Interviewer: What surface does this nanobody cover on its target, the bacterial thiamine biosynthesis protein ThiS? Here are the sequences, each numbered sequentially rather than by an antibody scheme.

Target: MITVLVNDVPRPADGDGTVAELLAGLAVPRRGVAVAVNGEVVRRADWPAHRLTEGDRVEVLTAAQGG

Starting nanobody: QVQLQESGGGLVMTGGSLRLSCAVSGRTSSTIAMAWFRQAPGKEREFVSGMFWNSGSTYSADSVKDRFTISRDKTKNTVYLQMNSLKPEDTAVYYCAALELSDYFTIRNADHYNYWGQGTQVTVSS

A model of the two together, with the target as the first chain:
Amino acid sequence: MITVLVNDVPRPADGDGTVAELLAGLAVPRRGVAVAVNGEVVRRADWPAHRLTEGDRVEVLTAAQGG
Amino acid sequence: QVQLQESGGGLVMTGGSLRLSCAVSGRTSSTIAMAWFRQAPGKEREFVSGMFWNSGSTYSADSVKDRFTISRDKTKNTVYLQMNSLKPEDTAVYYCAALELSDYFTIRNADHYNYWGQGTQVTVSS
């Protein structure tokens, strides 16, 4: 089990430790969401394969919302 | 369009402090991050500090991480750079920049930023 920061809040990265598994545990909209890890975008197609590391800084970002 | 205007630059003694401001207008939810870059004469533009707007998560170049702090005021749509313990090597034009969400970006790479201010000069004398 590792701990990551999601939007600057510590959270455990349970399961297989991927971006996809992390997002499955979050209550966020599925549409209009992008993810960056350590300041770099992780494309949606890569979420199931992108493994997280202890202390990774994950940003969950909304695209074009409101405008 | 996003428009950015820097202020707060000037002449300061080594060891001194300055606070830069960047007034942001026209920002939408697609503007996901703001950053400061700097460029000294004859050098490439370099990343100083950046932040994701909504979360407030910050990233700084190793050379400034203990001395400079980026922040923002969401109600004023303003980004700040607090610069402490200034050195002559910090002398540069400082630019505020805005990052729009796209298929590929990194917060540290100037080439990924879509909007830029005109810059404000910071001169650190010895």

Designer: It covers a patch of strands bearing A36, E59 and L61, along with nearby loops, notably the one from N38 to V41. The binder reaches it with I32 in CDR1, a stretch of CDR2 from F52 to Y59, and CDR3. Every structure and change in binding here is computed, not measured. Each mutant is compared with the baseline, the best design so far.

Interviewer: What does F105T do in the binder's CDR3?

Designer: Predicted binding is far weaker. F105 rests against the target's A36, V41 and L61, and its backbone hydrogen-bonds to that of V41. With threonine, the binder cannot be placed reliably. A small polar side chain probably leaves this hydrophobic patch poorly covered.

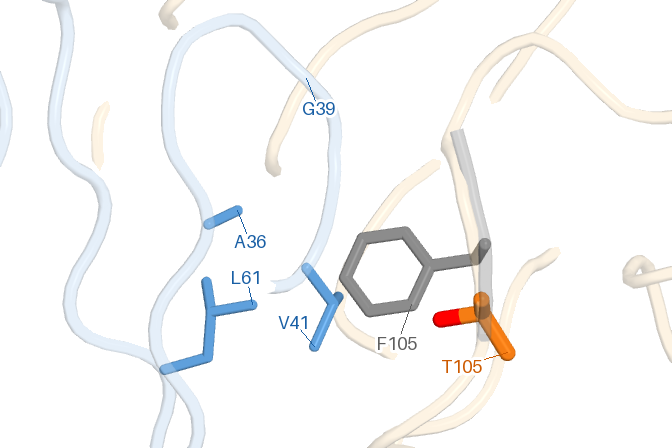
F105T near target A36, V41 and L61, with the old side chain gray, the new one orange and target residues blue. Only one of the repeated predictions is pictured each time, with dashes for its possible hydrogen bonds; the description keeps to bonds found in a majority of the models.

Interviewer: And T58D+F105M, spanning CDR2 and CDR3?

Designer: This mutant is a much poorer predicted binder, with an uncertain position on ThiS. T58 ordinarily makes a backbone hydrogen bond to target R57. Methionine keeps position 105 hydrophobic but lacks the flat ring, which may matter, though either mutation could be responsible.

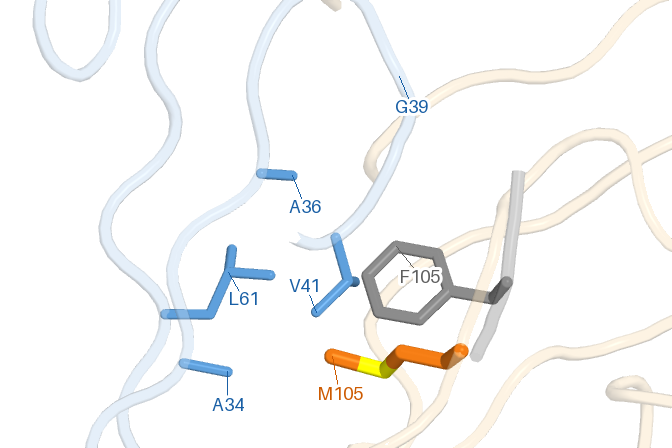
F105M beside target A34, A36, V41 and L61.

Interviewer: What about I32F+S55I, in CDR1 and CDR2?

Designer: The modelled interface deteriorates sharply, and no dependable arrangement emerges. In the baseline, I32 touches target L61, while S55 lies against N7 and hydrogen-bonds to E59. Isoleucine cannot make that bond, and phenylalanine may crowd L61.

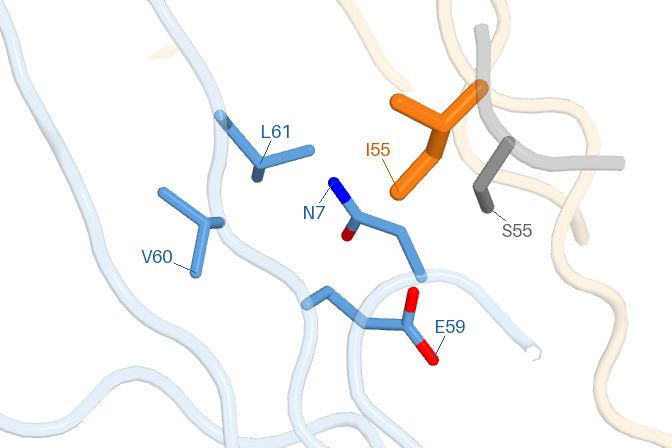
S55I near target N7, E59 and L61.

Interviewer: How does D103E+I107T fare in CDR3?

Designer: It underperforms badly in silico, without a clear binding geometry. D103 only grazes target V41 and R43, whereas I107 sits against G39 and bonds to it backbone to backbone. Threonine offers less hydrophobic surface there, a plausible but unisolated cause.

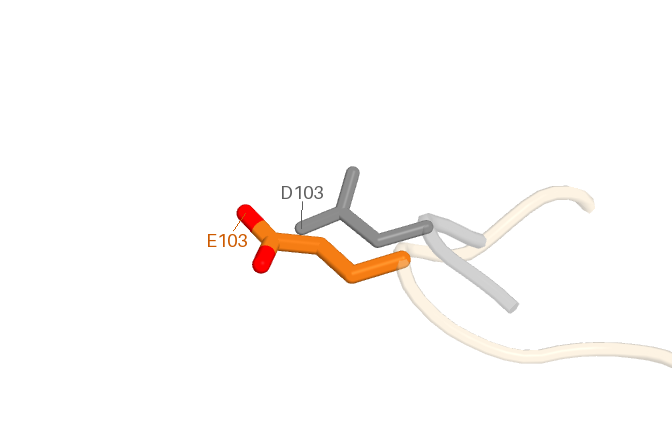
D103E laid onto the earlier design's pose, with no target residue close enough to draw.

Interviewer: Suppose the mutations are F52R+F105M.

Designer: Predicted binding is much weaker, and the binder's placement is unresolved. F52 normally meets target G39, E59 and L61. Arginine might in principle pair with E59, but this mutant removes both aromatic rings flanking L61 and brings a charge near that hydrophobic residue.

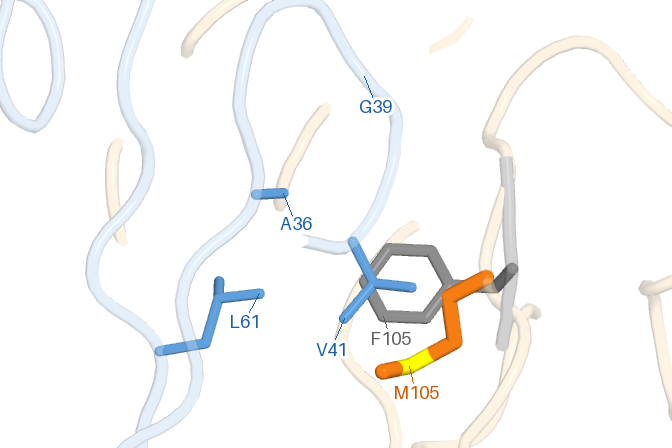
F105M laid onto the earlier pose, near target A36, V41 and L61.

Interviewer: What happens with Y59L+I107L?

Designer: It is a poorer predicted binder. Y59 lies across target N38, G39 and R57, but leucine only brushes N38 and G39. L107 keeps the contacts with G39. Elsewhere, the hydrogen bonds from binder S57 to E59 and from T58 to R57 disappear, suggesting that CDR2 sits less snugly.

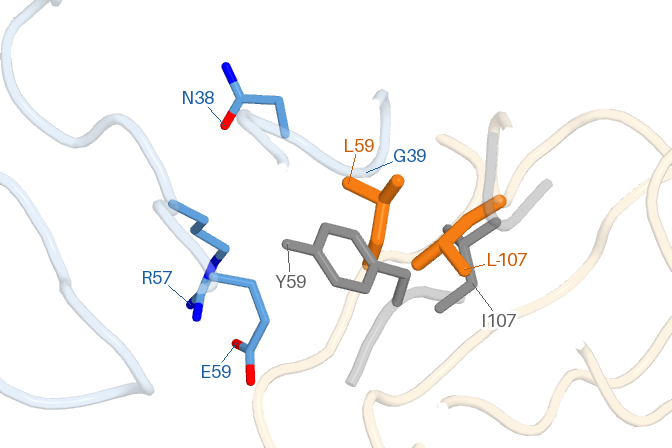
Y59L+I107L with target N38, G39, R57 and E59.

Interviewer: And I107L alone?

Designer: The mutant underperforms in silico. Leucine still touches target G39 and keeps the backbone hydrogen bond, so the contacts don't explain the result. Isoleucine's branching close to the backbone may suit this stretch of loop better.

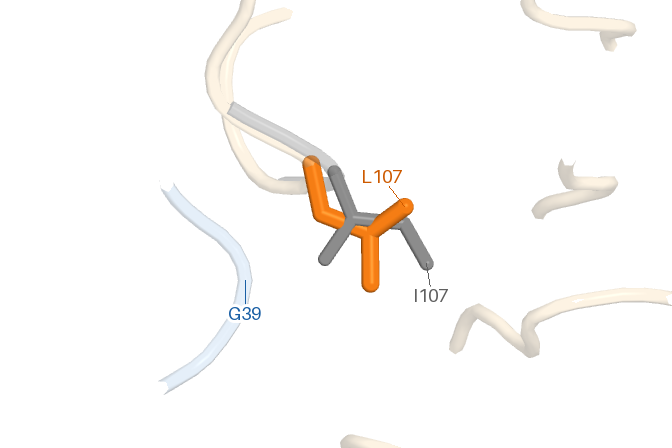
I107L next to target G39.

Interviewer: What does T58N do in CDR2?

Designer: The modelled interface improves, and this becomes the baseline. Asparagine keeps the backbone hydrogen bond to target R57, while the neighboring binder residue Y59 gains one to the backbone of G39. The benefit may therefore be indirect, coming from how CDR2 settles.

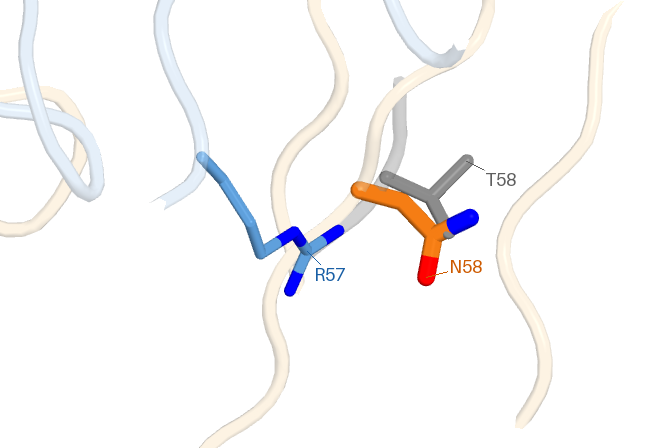
T58N next to target R57.

Interviewer: How about S30D+F105S, in CDR1 and CDR3?

Designer: Predicted binding is far weaker, with no trustworthy placement. S30 makes only glancing contact with target A63. Serine at 105, like threonine, removes the ring covering A36, V41 and L61. That is the likelier cause, although the aspartate may contribute.

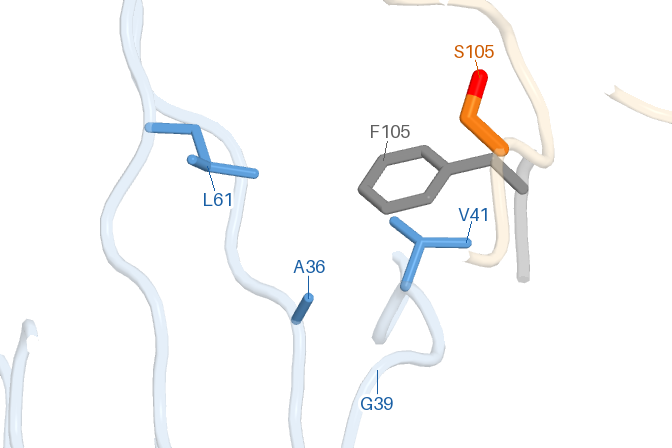
F105S laid onto the earlier pose, near target A36, V41 and L61.

Interviewer: What comes of L101F+T106V, both in CDR3?

Designer: This is a better predicted binder, and both mutations join T58N in the baseline. L101 reaches only target A63, while phenylalanine spreads over A34, L61, T62 and A63, where its broad face plausibly buries more nonpolar surface. V106 touches E40 just as threonine does. Binder Y104 gains contact and a hydrogen bond with E40, and F52 loses touch with G39. The gain belongs to the pair.

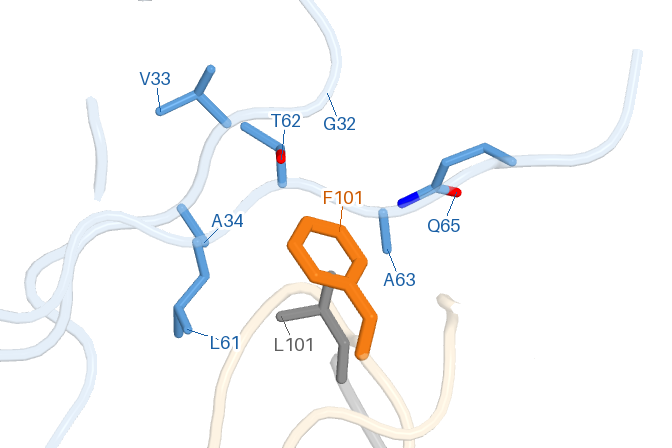
L101F with target A34, L61, T62 and A63.

Interviewer: And N58T+F101L, which restores two starting residues?

Designer: The modelled interface deteriorates greatly. T58 retains the backbone bond to target R57, but L101 again reaches only A63. Binder I32 loses L61 and Y104 no longer nestles against E40, though F52 regains G39. Evidently V106 alone cannot sustain the gains, but the two reversions can't be separated.

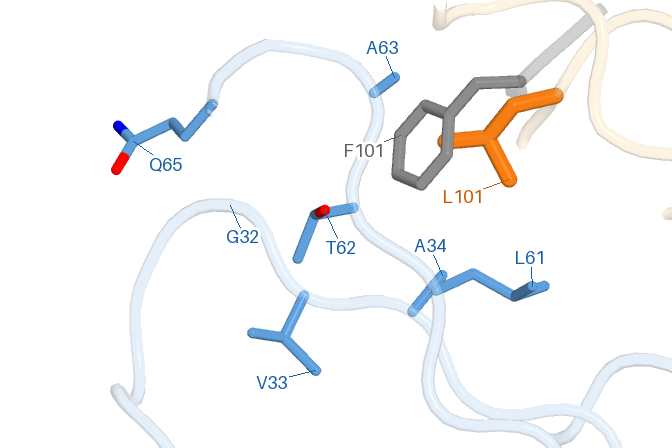
F101L with target A34, L61, T62 and A63.

Interviewer: What about F52Y+S55E in CDR2?

Designer: It underperforms heavily in silico, and its position on the target is uncertain. F52 contacts target E59 and L61, and S55 hydrogen-bonds to E59. Glutamate would put a negative charge beside that acid, while tyrosine's hydroxyl may not fit. Either could be the problem.

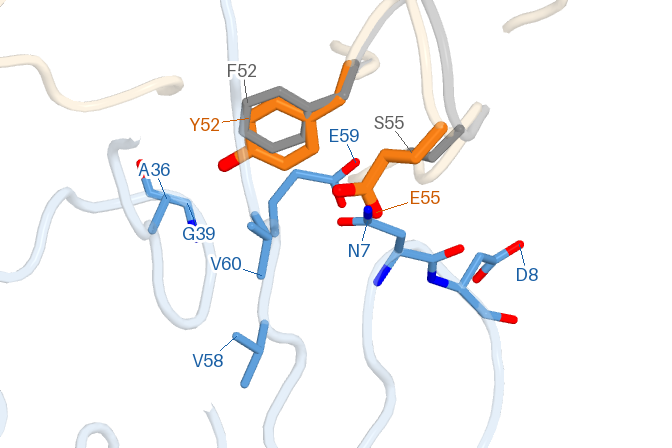
F52Y+S55E laid onto the earlier pose, near target N7, D8 and E59.

Interviewer: How does R108S turn out in CDR3?

Designer: It is a far poorer predicted binder. R108 hydrogen-bonds to the backbone of target N38, whereas serine keeps no lasting contact with ThiS. Arginine's length presumably lets it reach a loop that serine cannot.

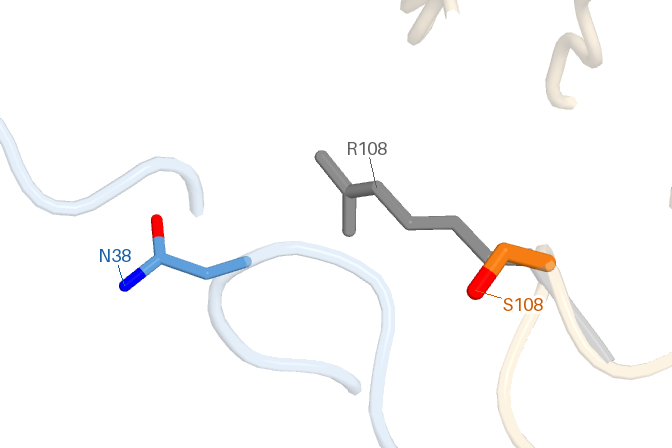
R108S near target N38.

Interviewer: And D103E+Y104G?

Designer: Predicted binding is much weaker. Y104 hydrogen-bonds to target E40 and lies along E40, V41 and R43, but glycine merely skims V41, as does E103. Binder I32 loses L61, and F101 loses T62 and A63. New hydrogen bonds from binder S29 to the backbone of Q65 and G67 don't compensate. Losing the tyrosine seems the larger change, though it isn't isolated.

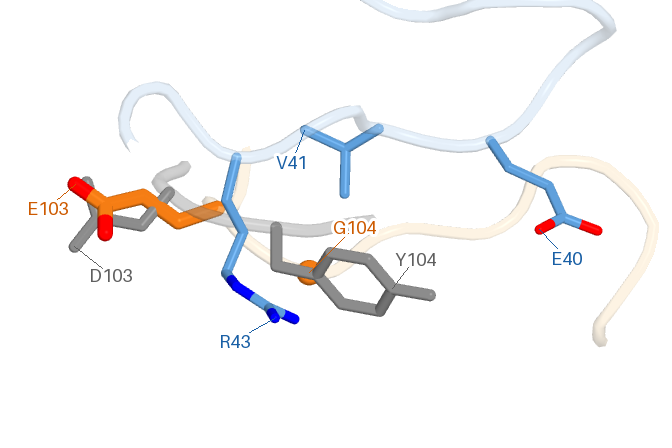
D103E+Y104G with target E40, V41 and R43.

Interviewer: What does D103R+F105W do?

Designer: The modelled interface deteriorates markedly. R103 grazes target V41 and R43 as aspartate does, and W105 keeps phenylalanine's contacts, including the backbone bond. Yet binder I32 loses L61, and F101 loses L61 and T62. The larger ring may displace its neighbors, or arginine may sit poorly near R43.

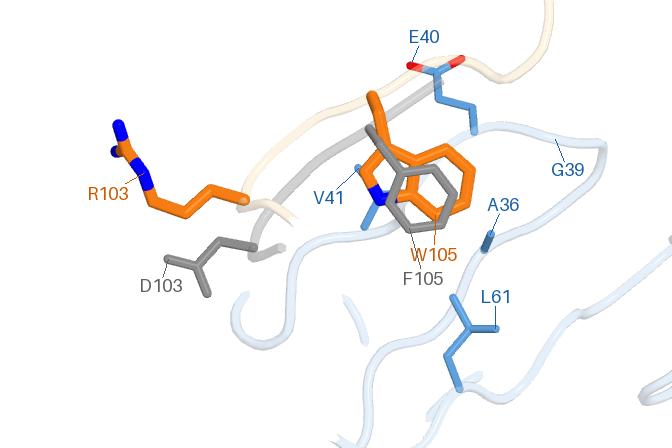
D103R+F105W with target A36, E40, V41 and L61.

Interviewer: How about F52V+Y104W?

Designer: This mutant underperforms severely in silico and has no well-defined placement. Valine is probably too short to span target E59 and L61 as F52 does. Tryptophan stays aromatic but lacks tyrosine's hydroxyl, a likely partner for E40. Their effects can't be told apart.

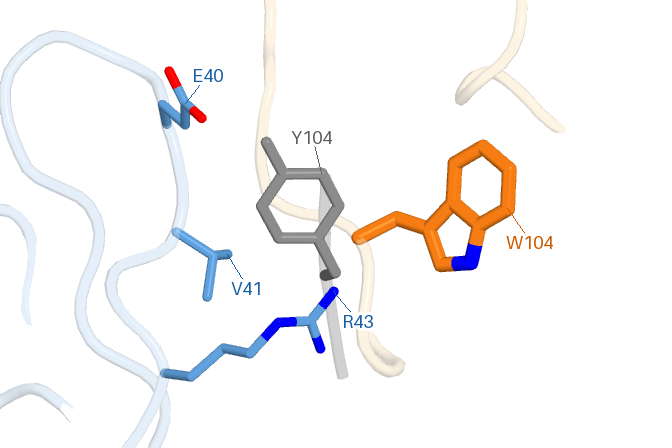
Y104W laid onto the earlier pose, near target E40, V41 and R43.

Interviewer: And F52I by itself?

Designer: Predicted binding is far weaker, and the binder again finds no reliable position. Isoleucine is hydrophobic too, so the contact with target E59 and L61 seems to depend on phenylalanine's particular size and flat shape.

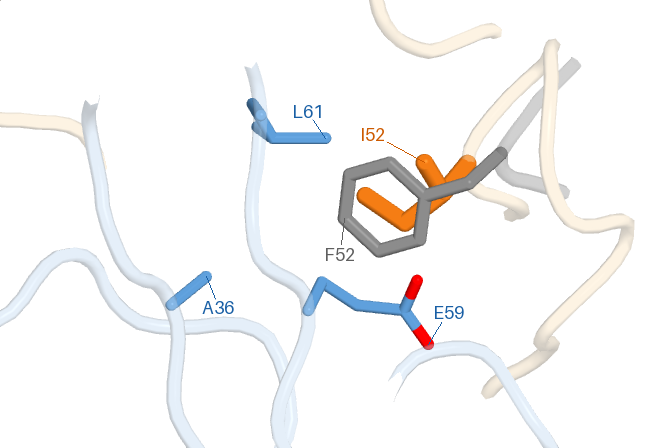
F52I near target A36, E59 and L61.

Interviewer: Which design comes out best overall?

Designer: The one carrying T58N+L101F+T106V. It is a far better predicted binder than the starting nanobody, although confidence in its modelled interface is only moderate.

Final nanobody: QVQLQESGGGLVMTGGSLRLSCAVSGRTSSTIAMAWFRQAPGKEREFVSGMFWNSGSNYSADSVKDRFTISRDKTKNTVYLQMNSLKPEDTAVYYCAALEFSDYFVIRNADHYNYWGQGTQVTVSS

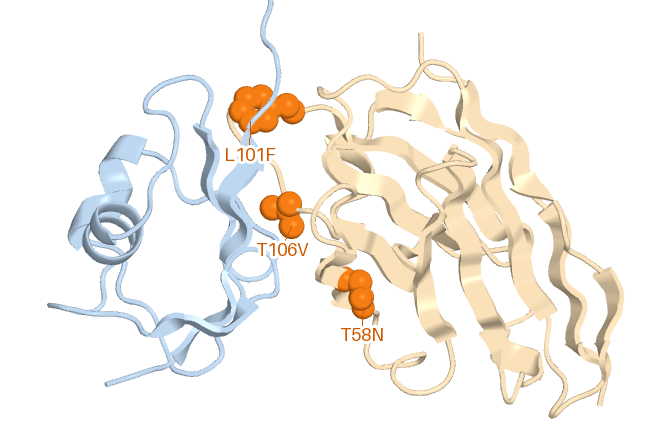
The final complex, with the target pale blue, the binder pale orange and side chains that differ from the start as orange spheres.

Interviewer: So what does this target want from a binder?

Designer: The predictions favor hydrophobic cover around target L61, supplied by binder I32, F52, F101 and F105. Phenylalanine has the clearest support at 52 and 105, where single substitutions are costly. At 101 it extends the cover toward A34 and A63, with its gain seen alongside V106.

Along the target's N38 to V41 loop, they favor backbone hydrogen bonds from F105 and I107, with isoleucine preferred over leucine, and a long arginine at 108 reaching N38. Tyrosines at 59 and 104 offer both a broad face and hydrogen bonding. CDR2 does best with asparagine at 58, and keeps a small hydrogen-bonding serine at 55 facing E59.

The predictions argue against replacing the rings at 52 and 105 or shortening R108. More tentatively, since the evidence comes from paired mutations, they disfavor removing either tyrosine, enlarging F105 or placing an acid beside target E59.